Designing a minibinder against acylphosphatase

The target is acylphosphatase from Dothideomycetes: MSKRISFKVEGVVQGVNFRSWTEQKANGLNVTGWVKNAADGTVVGEAQGDQSALEKFVQHLNIGPQPAKVKKVDQKDIDTKDGESSFGQG

The starting minibinder is: GLSEREKRIAERDRRRLARLLREAERSPEGKLTRAQERELREIMDDFQRLVRKMTDEEWDEYATPNMDLLRRVLQYQ

In silico complex, binder last:
């Protein structure tokens, strides 16, 4: 059964290839959704997949690519979305 | 900043991560066991709590080496 989350990543997380790195991790886990830089300096998005895949995906978000300094990841359960087949950058 | 106890936790967890990585590299299945995944989750919980209060100097000393090991261990989940 698919689950969907919204997420927000705080820290030194923009300008460090976070979005491309996130897309790569999502693709490797068969997680669909999107990620973008927010005006407040955070990285935000939504992710959908089975619960085990999302747990692993969030583990990766807490680390980030090597230049990133991830201080916090917030997530919330949200309603699933039908017909989503990819993970993109917004 | 980190207390002395919190610095010891970060150092202990670095050693745990180094061990987990060696075990994963020797695994014929190329995957973490359930027990290893549980230990990784505990280490991740520690990491999340500690990085929120690290100074920049503490980040370089206590976060960077643990993050490098974490990135490698996570490849085996």
């Amino acid at each position: 059964m698919s689950k969907r989350i919204s997420f927000k990543v705080e820290g030194v997380v923009q300008g460090v290839n976070f979005r491309s790195w996130t897309e790569q991790k999502a693709n490797g886990l068969n997680v669909t959704g999107w990620v973008k830089n927010a005006a407040d300096g955070t990285v935000v998005g939504e992710a959908q997949g089975d619960q085990s895949a999302l747990e692993k995906f969030v583990q990766h978000l807490n680390i980030g690519p090597q230049p990133a300094k991830v201080k916090k990841v917030d997530q919330k359960d949200i309603d699933t979305k039908d017909g989503e087949s990819s993970f993109g950058q917004g | 900043g980190l207390s002395e106890r919190e610095k010891r936790i970060a150092e202990r967890d670095r050693r745990r991560l180094a061990r987990l990585l060696r075990e994963a590299e020797r695994s014929p299945e190329g995957k973490l066991t359930r027990a290893q995944e549980r230990e990784l989750r505990e280490i991740m919980d520690d990491f999340q709590r500690l990085v929120r209060k690290m100074t920049d100097e503490e980040w370089d000393e206590y976060a960077t080496p643990n993050m490098d090991l974490l990135r490698r261990v996570l490849q085996y989940q």

All structures and binding effects here come from computation, not measurement.

1. Problem: Is the variant with R41V, D60I, L70I and L74I worth synthesizing for tighter binding? Solution: No, it is predicted to bind worse. Binder Val41 cannot form the salt bridge that Arg41 makes with target Glu55, and Ile74 holds target His60 but loses Gln59. Binder Ile70 still meets target Ile63, while position 60 contributes little either way. The lost contacts may explain the drop, though no single mutation can be blamed. The starting design remains the baseline.

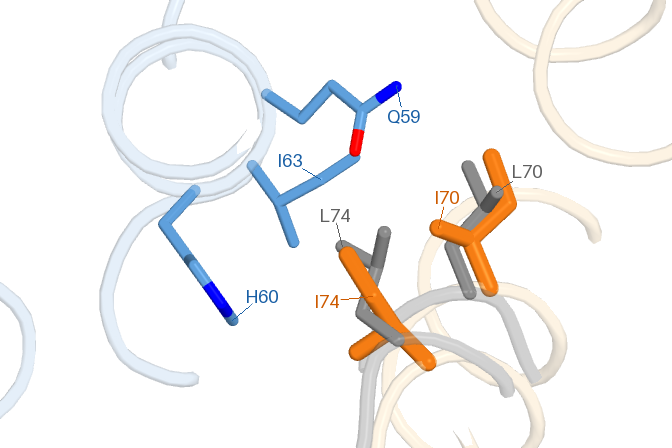
L74I and L70I beside target Gln59, His60 and Ile63, with old side chains in gray, new ones in orange and target residues in blue. Only one of the repeated predictions is pictured each time, with dashes for its possible hydrogen bonds; the text counts only contacts that most of the models share.

2. Problem: Is binding worse or better with R71K? Solution: Worse, by prediction. Arg71, on the binder's third helix, lies against target Ile63 and Gln66 and hydrogen-bonds to the loop backbone at Gly64 and Pro65. Lysine keeps only the Ile63 contact. Both side chains are positive, so the loop probably favors arginine's broad, flat group of hydrogen-bond donors over charge alone. Arginine stays.

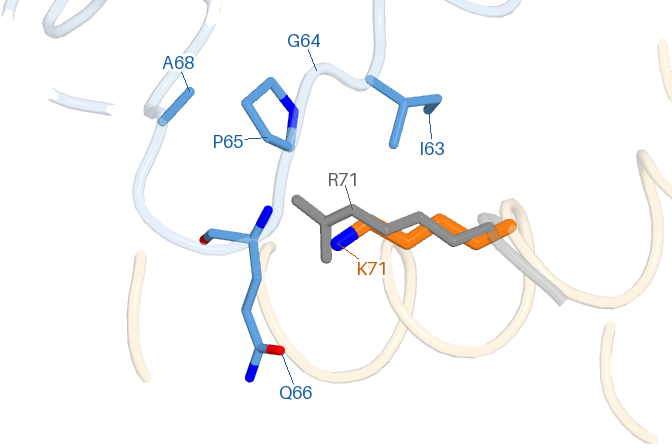
R71K with target Ile63, Gly64, Pro65 and Gln66.

3. Problem: What is the verdict on L74D? Solution: Strongly detrimental to predicted binding. Leu74, also on the binder's third helix, rests against target Gln59 and His60. With aspartate, no reliable bound arrangement emerges, so there are no new contacts to inspect. A plausible cause is the cost of stripping water from a charge at a packed site. The mutation is dropped.

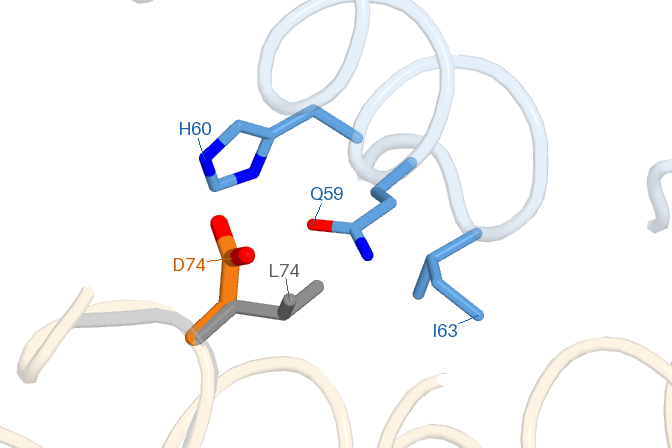
L74D, overlaid on the baseline's pose, near target Gln59, His60 and Ile63.

4. Problem: Do V51Y, R52E, D68H and L74G strengthen binding? Solution: No, predicted binding gets far weaker. In the baseline, binder Val51 and Arg52 lean on target Lys71 and Lys72, and binder Asp68 grazes target Gln66. The variant cannot be placed with confidence. Glycine removes the packing of binder Leu74 and tends to loosen helices, making it one suspect. None of the four is kept.

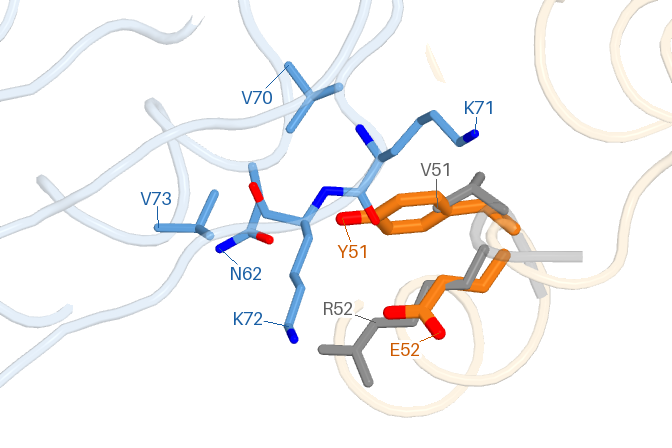
V51Y and R52E near target Asn62, Val70, Lys71 and Lys72.

5. Problem: Is W59Y worth synthesizing for tighter binding? Solution: Likely yes, as predicted binding improves. Like tryptophan, Tyr59 on the binder's third helix lies against target Lys69 and Lys71, but it adds a hydrogen bond to the backbone of target Val70. Its hydroxyl seems well suited to this strand. Binder Asp60 also gains a salt bridge to target Lys69. Together these apparently outweigh losses elsewhere, including hydrogen bonds from binder Gln48 and Val51. This variant becomes the baseline.

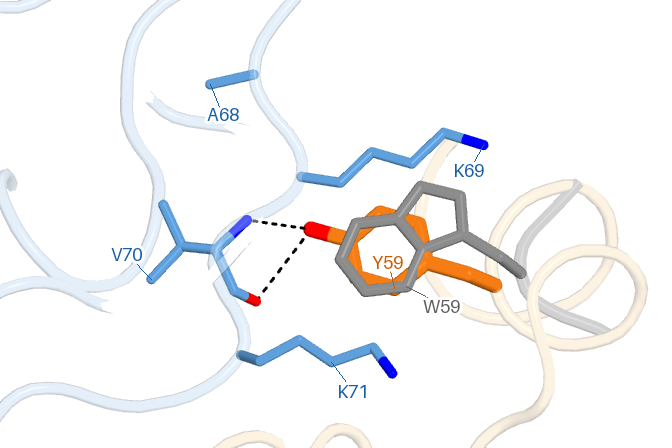
W59Y beside target Ala68, Lys69, Val70 and Lys71.

6. Problem: Is binding worse or better with V51I, M54L, R71I and Q75H? Solution: Far worse in the model, which finds no dependable pose. Binder Val51 and Met54 normally contact target Lys71, while binder Gln75 has no lasting partner. Isoleucine's side chain cannot supply the hydrogen bonds of binder Arg71, a likely contributor given R71K, though the other mutations may share the blame. The baseline stands.

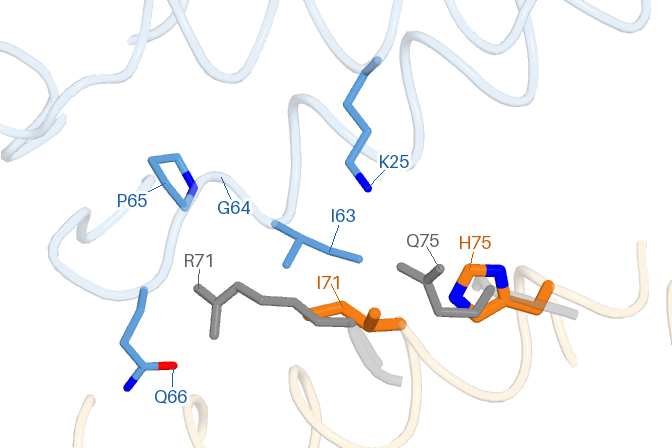
R71I and Q75H with target Lys25 and Ile63 through Gln66.

7. Problem: What is the verdict on G1M, Q48V, L70A and Q75E? Solution: Beneficial for predicted binding. Binder Glu75 forms a salt bridge with target Lys25, which neutral glutamine cannot do. The binder's smaller Val48 and Ala70 only brush target Asn62 and Ile63, and its first residue makes no stable contact. Elsewhere, binder Tyr59 gains packing against target Val70, while binder Arg41 loses its salt bridge. The new charge pair is an appealing explanation, but credit belongs to the set. All four enter the baseline.

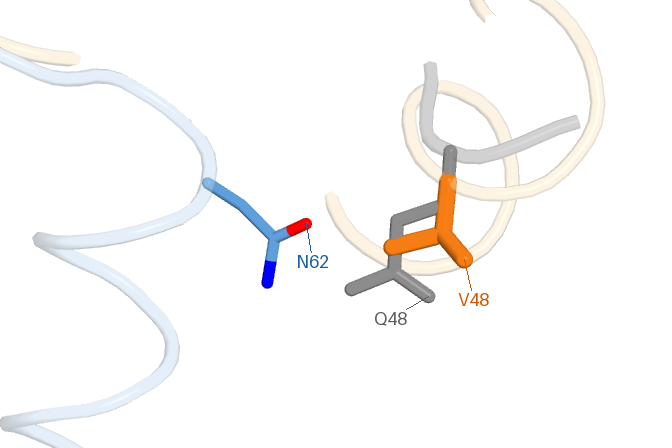
Q48V next to target Asn62.

8. Problem: Do R41T, M44Q, R52M and D68N strengthen binding? Solution: No, it is expected to weaken. On the binder's second helix, Gln44 hydrogen-bonds to target Gln59 but gives up methionine's contact with target Ile63. Binder Met52 loses arginine's packing against target Lys72, while positions 41 and 68 remain marginal. The new polar contacts may not repay the lost packing, and the set is discarded.

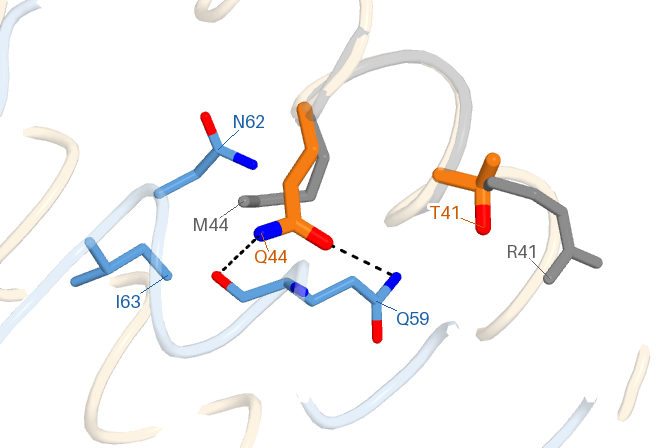
M44Q and R41T near target Gln59, Asn62 and Ile63.

9. Problem: Is V51Q worth making for tighter binding? Solution: Probably not, as computed binding looks unchanged. Binder Gln51 still lies along target Lys71, though without the backbone hydrogen bond that valine makes in the current baseline. This spot on the second helix seems to tolerate a polar side chain. Valine stays.

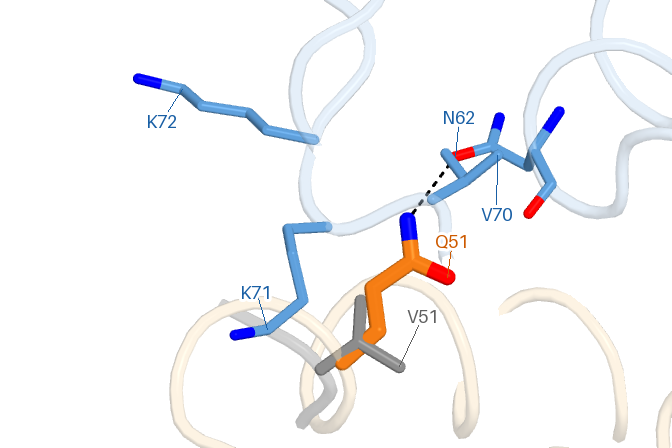
V51Q with target Asn62, Val70, Lys71 and Lys72.

10. Problem: Is binding worse or better with L74A? Solution: Neither, according to the prediction. Binder Ala74 only skims target Gln59 and His60, where leucine sits snugly. New contacts may compensate: binder Glu37 pairs with target Lys56, and binder Leu40 meets target Gln59. Losing bulk here appears much less costly than introducing aspartate. The baseline keeps leucine.

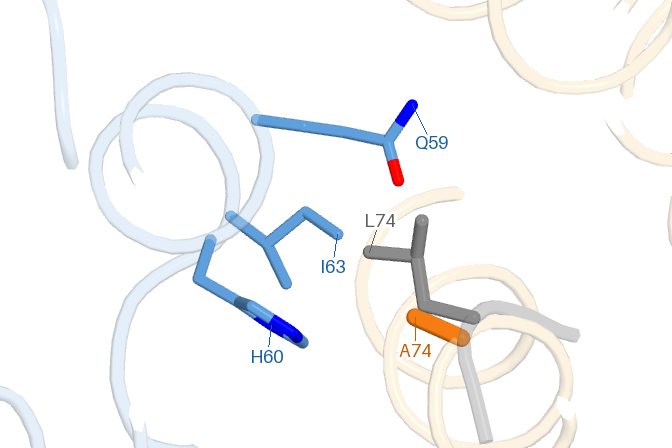
L74A facing target Gln59, His60 and Ile63.

11. Problem: What is the verdict on R71Y? Solution: Highly detrimental in the model. Binder Tyr71 keeps a hydrogen bond to target Gly64 and touches target Trp21 and Ile63, but loses Gln66. Binder Met44, Tyr59 and Leu74 also shed contacts, suggesting that the rigid ring disturbs the wider fit. Arginine is retained.

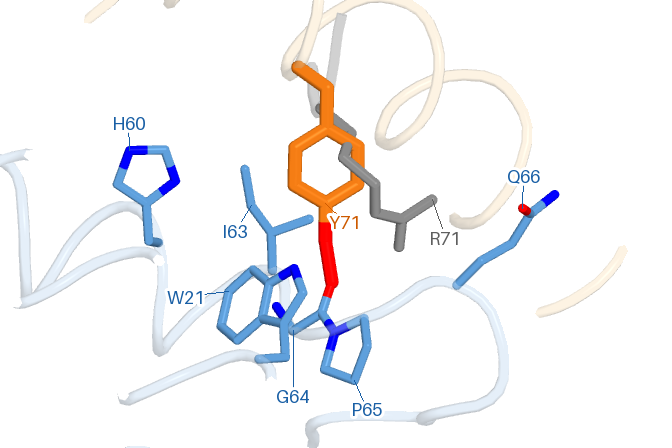
R71Y among target Trp21, Ile63, Gly64 and Gln66.

12. Problem: Does Q77S strengthen binding? Solution: No, predicted binding stays about the same. The binder's terminal Gln77 rests on target Lys56 and hydrogen-bonds to target Gln59, whereas the shorter serine hardly reaches either. Chain ends are often mobile, which may make these contacts cheap to lose. The baseline is unchanged.

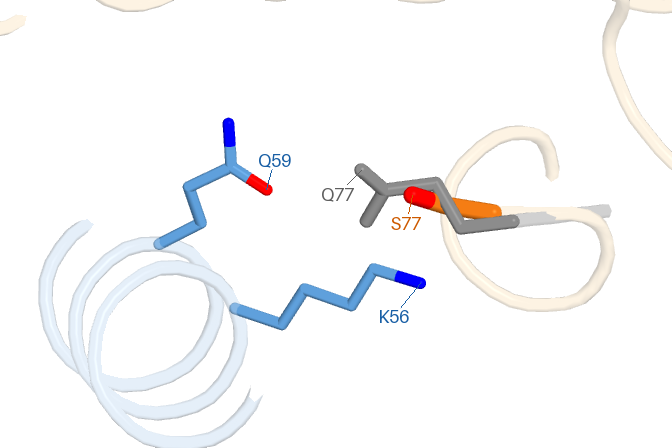
Q77S near target Lys56 and Gln59.

13. Problem: Is the variant with M67A and L74V worth synthesizing? Solution: Likely yes, since it is predicted to bind more tightly. Binder Val74 keeps leucine's contacts with target Gln59 and His60 and adds Ile63, while binder Ala67 largely withdraws from that same isoleucine. Smaller side chains may let the third helix settle more comfortably, but this comparison cannot separate the two mutations. Both join the baseline.

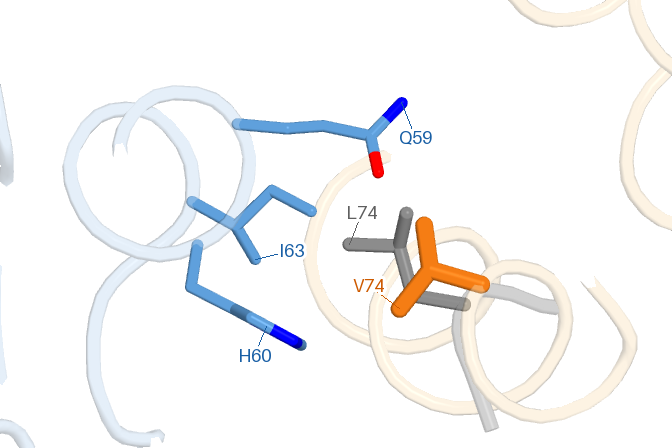
L74V beside target Gln59, His60 and Ile63.

14. Problem: Is binding worse or better with E11R, R34A, R38E and R52Q? Solution: Neither, as modelled binding is about level. Binder positions 11, 34 and 38 have no persistent target contact before or after. Binder Gln52 loosens arginine's contact with target Lys72, perhaps offset by a backbone hydrogen bond between binder Val51 and target Lys71. None is carried forward.

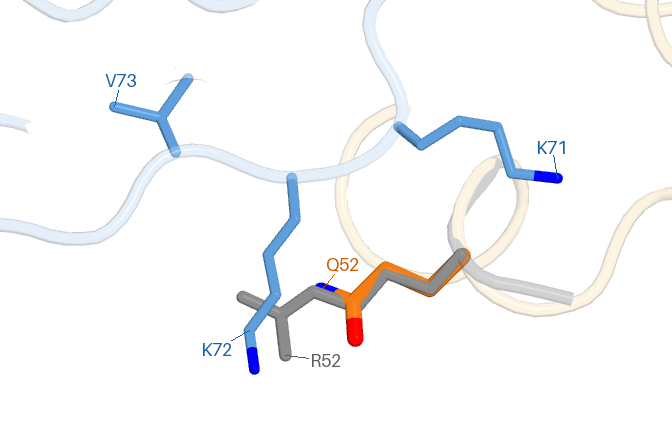
R52Q alongside target Lys71, Lys72 and Val73.

15. Problem: What is the verdict on V74L? Solution: Neutral, by prediction. Restoring binder Leu74 gives up valine's contact with target Ile63, but binder Phe47 and Ala67 close in on that residue. Since leucine and valine fare alike, M67A may have mattered more than L74V in variant 13. Valine remains.

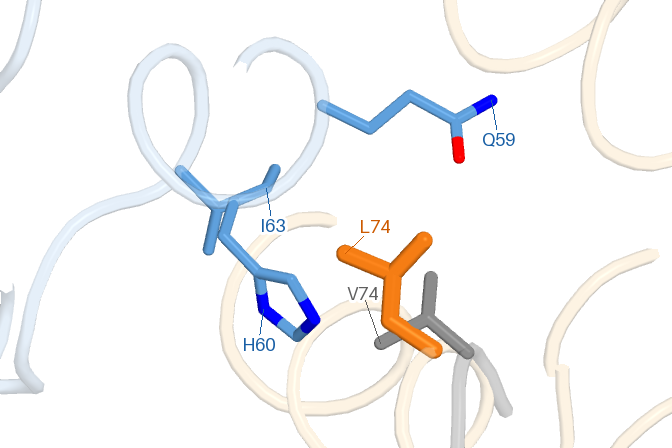
V74L with target Gln59, His60 and Ile63.

16. Problem: Do V48I and V51M strengthen binding? Solution: No, it is expected to stay about the same. Binder Ile48 meets target Asn62 as valine does, and the longer Met51 reaches target Asn62 and Val70 as well as Lys71. The contacts do not explain why this extra packing brings no gain. Both valines stay.

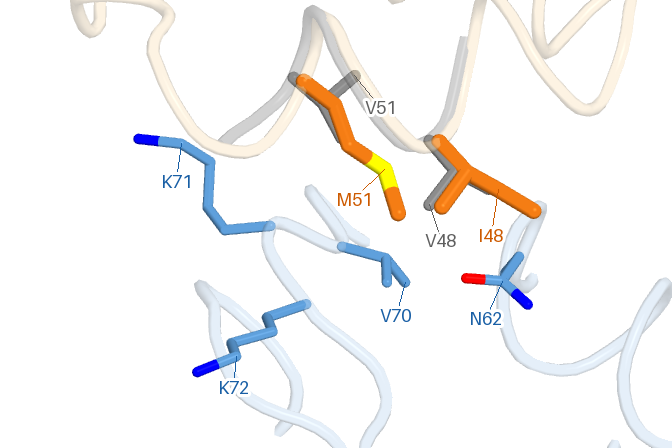
V51M and V48I near target Asn62, Val70 and Lys71.

17. Problem: Is F47H worth making for tighter binding? Solution: Probably not, since the prediction hardly moves. Either ring at binder position 47 only grazes target Asn62, which may be why the added polarity matters little. Binder Val74 loses its contact with target Gln59 at no evident cost. Phenylalanine is kept.

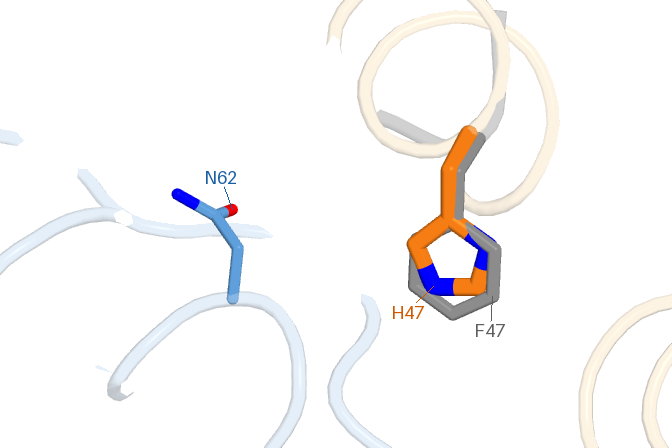
F47H next to target Asn62.

18. Problem: Is binding worse or better with V48L, D56H, D68M and R71Y? Solution: Much worse, as computed. Binder Tyr71 lies against target Trp21, abandoning arginine's hold on target Ile63 through Gln66. Binder Met68 gains packing against target Gln66, and the contacts at positions 48 and 56 change little. Binder Arg52 also ends up near the like-charged target Lys72. R71Y, damaging on its own, is the likeliest cause. The baseline stands.

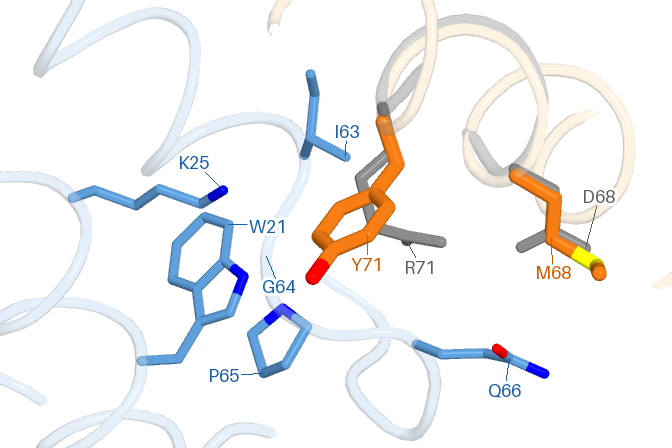
R71Y and D68M with target Trp21, Lys25 and Ile63 through Gln66.

19. Problem: What is the verdict on V48Y, V51Y, R71Y and Q77H? Solution: Severely detrimental to predicted binding. Bulky rings replace the binder valines that meet target Asn62 and Lys71, and histidine replaces the glutamine bonded to target Gln59. The pose is too uncertain to read new contacts from, but losing binder Arg71 again probably contributes. The variant is set aside.

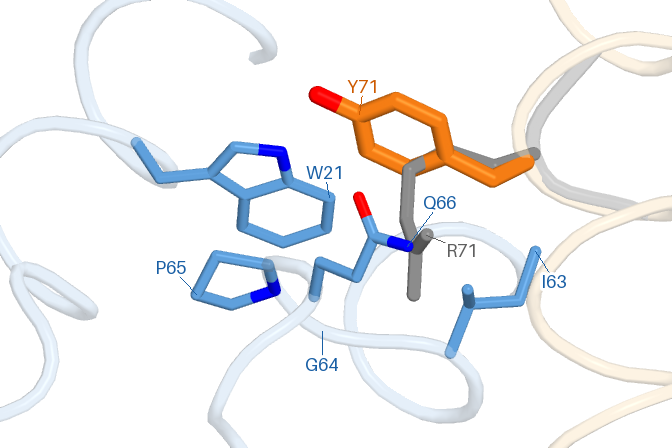
R71Y near target Trp21 and Ile63 through Gln66.

The best design is variant 13, which carries G1M, Q48V, W59Y, M67A, L70A, L74V and Q75E. It is predicted to bind far better than the start, with a confidently modelled interface.

Its sequence is: MLSEREKRIAERDRRRLARLLREAERSPEGKLTRAQERELREIMDDFVRLVRKMTDEEYDEYATPNADLARRVVEYQ

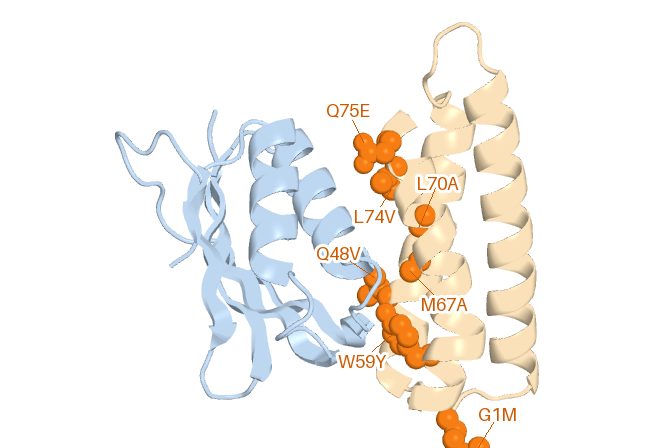
The final complex, with the target in pale blue, the binder in pale orange and side chains that differ from the start as orange spheres.

What does this target want from a binder? The predictions favor arginine at binder position 71, lying across target Ile63, Pro65 and Gln66 and hydrogen-bonding to the backbone of Gly64. They also favor tyrosine at binder position 59, where it combines packing along target Lys69 to Lys71 with a hydrogen bond to the backbone. Acidic residues at binder positions 60 and 75 pair with target Lys69 and Lys25, though neither is tested alone.

Around target Ile63, the favored binder surface is nonpolar and mostly compact: methionine at 44, alanine at 67 and 70, and valine or leucine at 74. Valines suffice at binder positions 48 and 51, and binder Met54 adds a backbone hydrogen bond to target Lys71. Binder positions 47, 51 and 77 accept the single polar substitutions tried. Above all, the predictions argue against placing aspartate at binder position 74 and against replacing Arg71, even with lysine.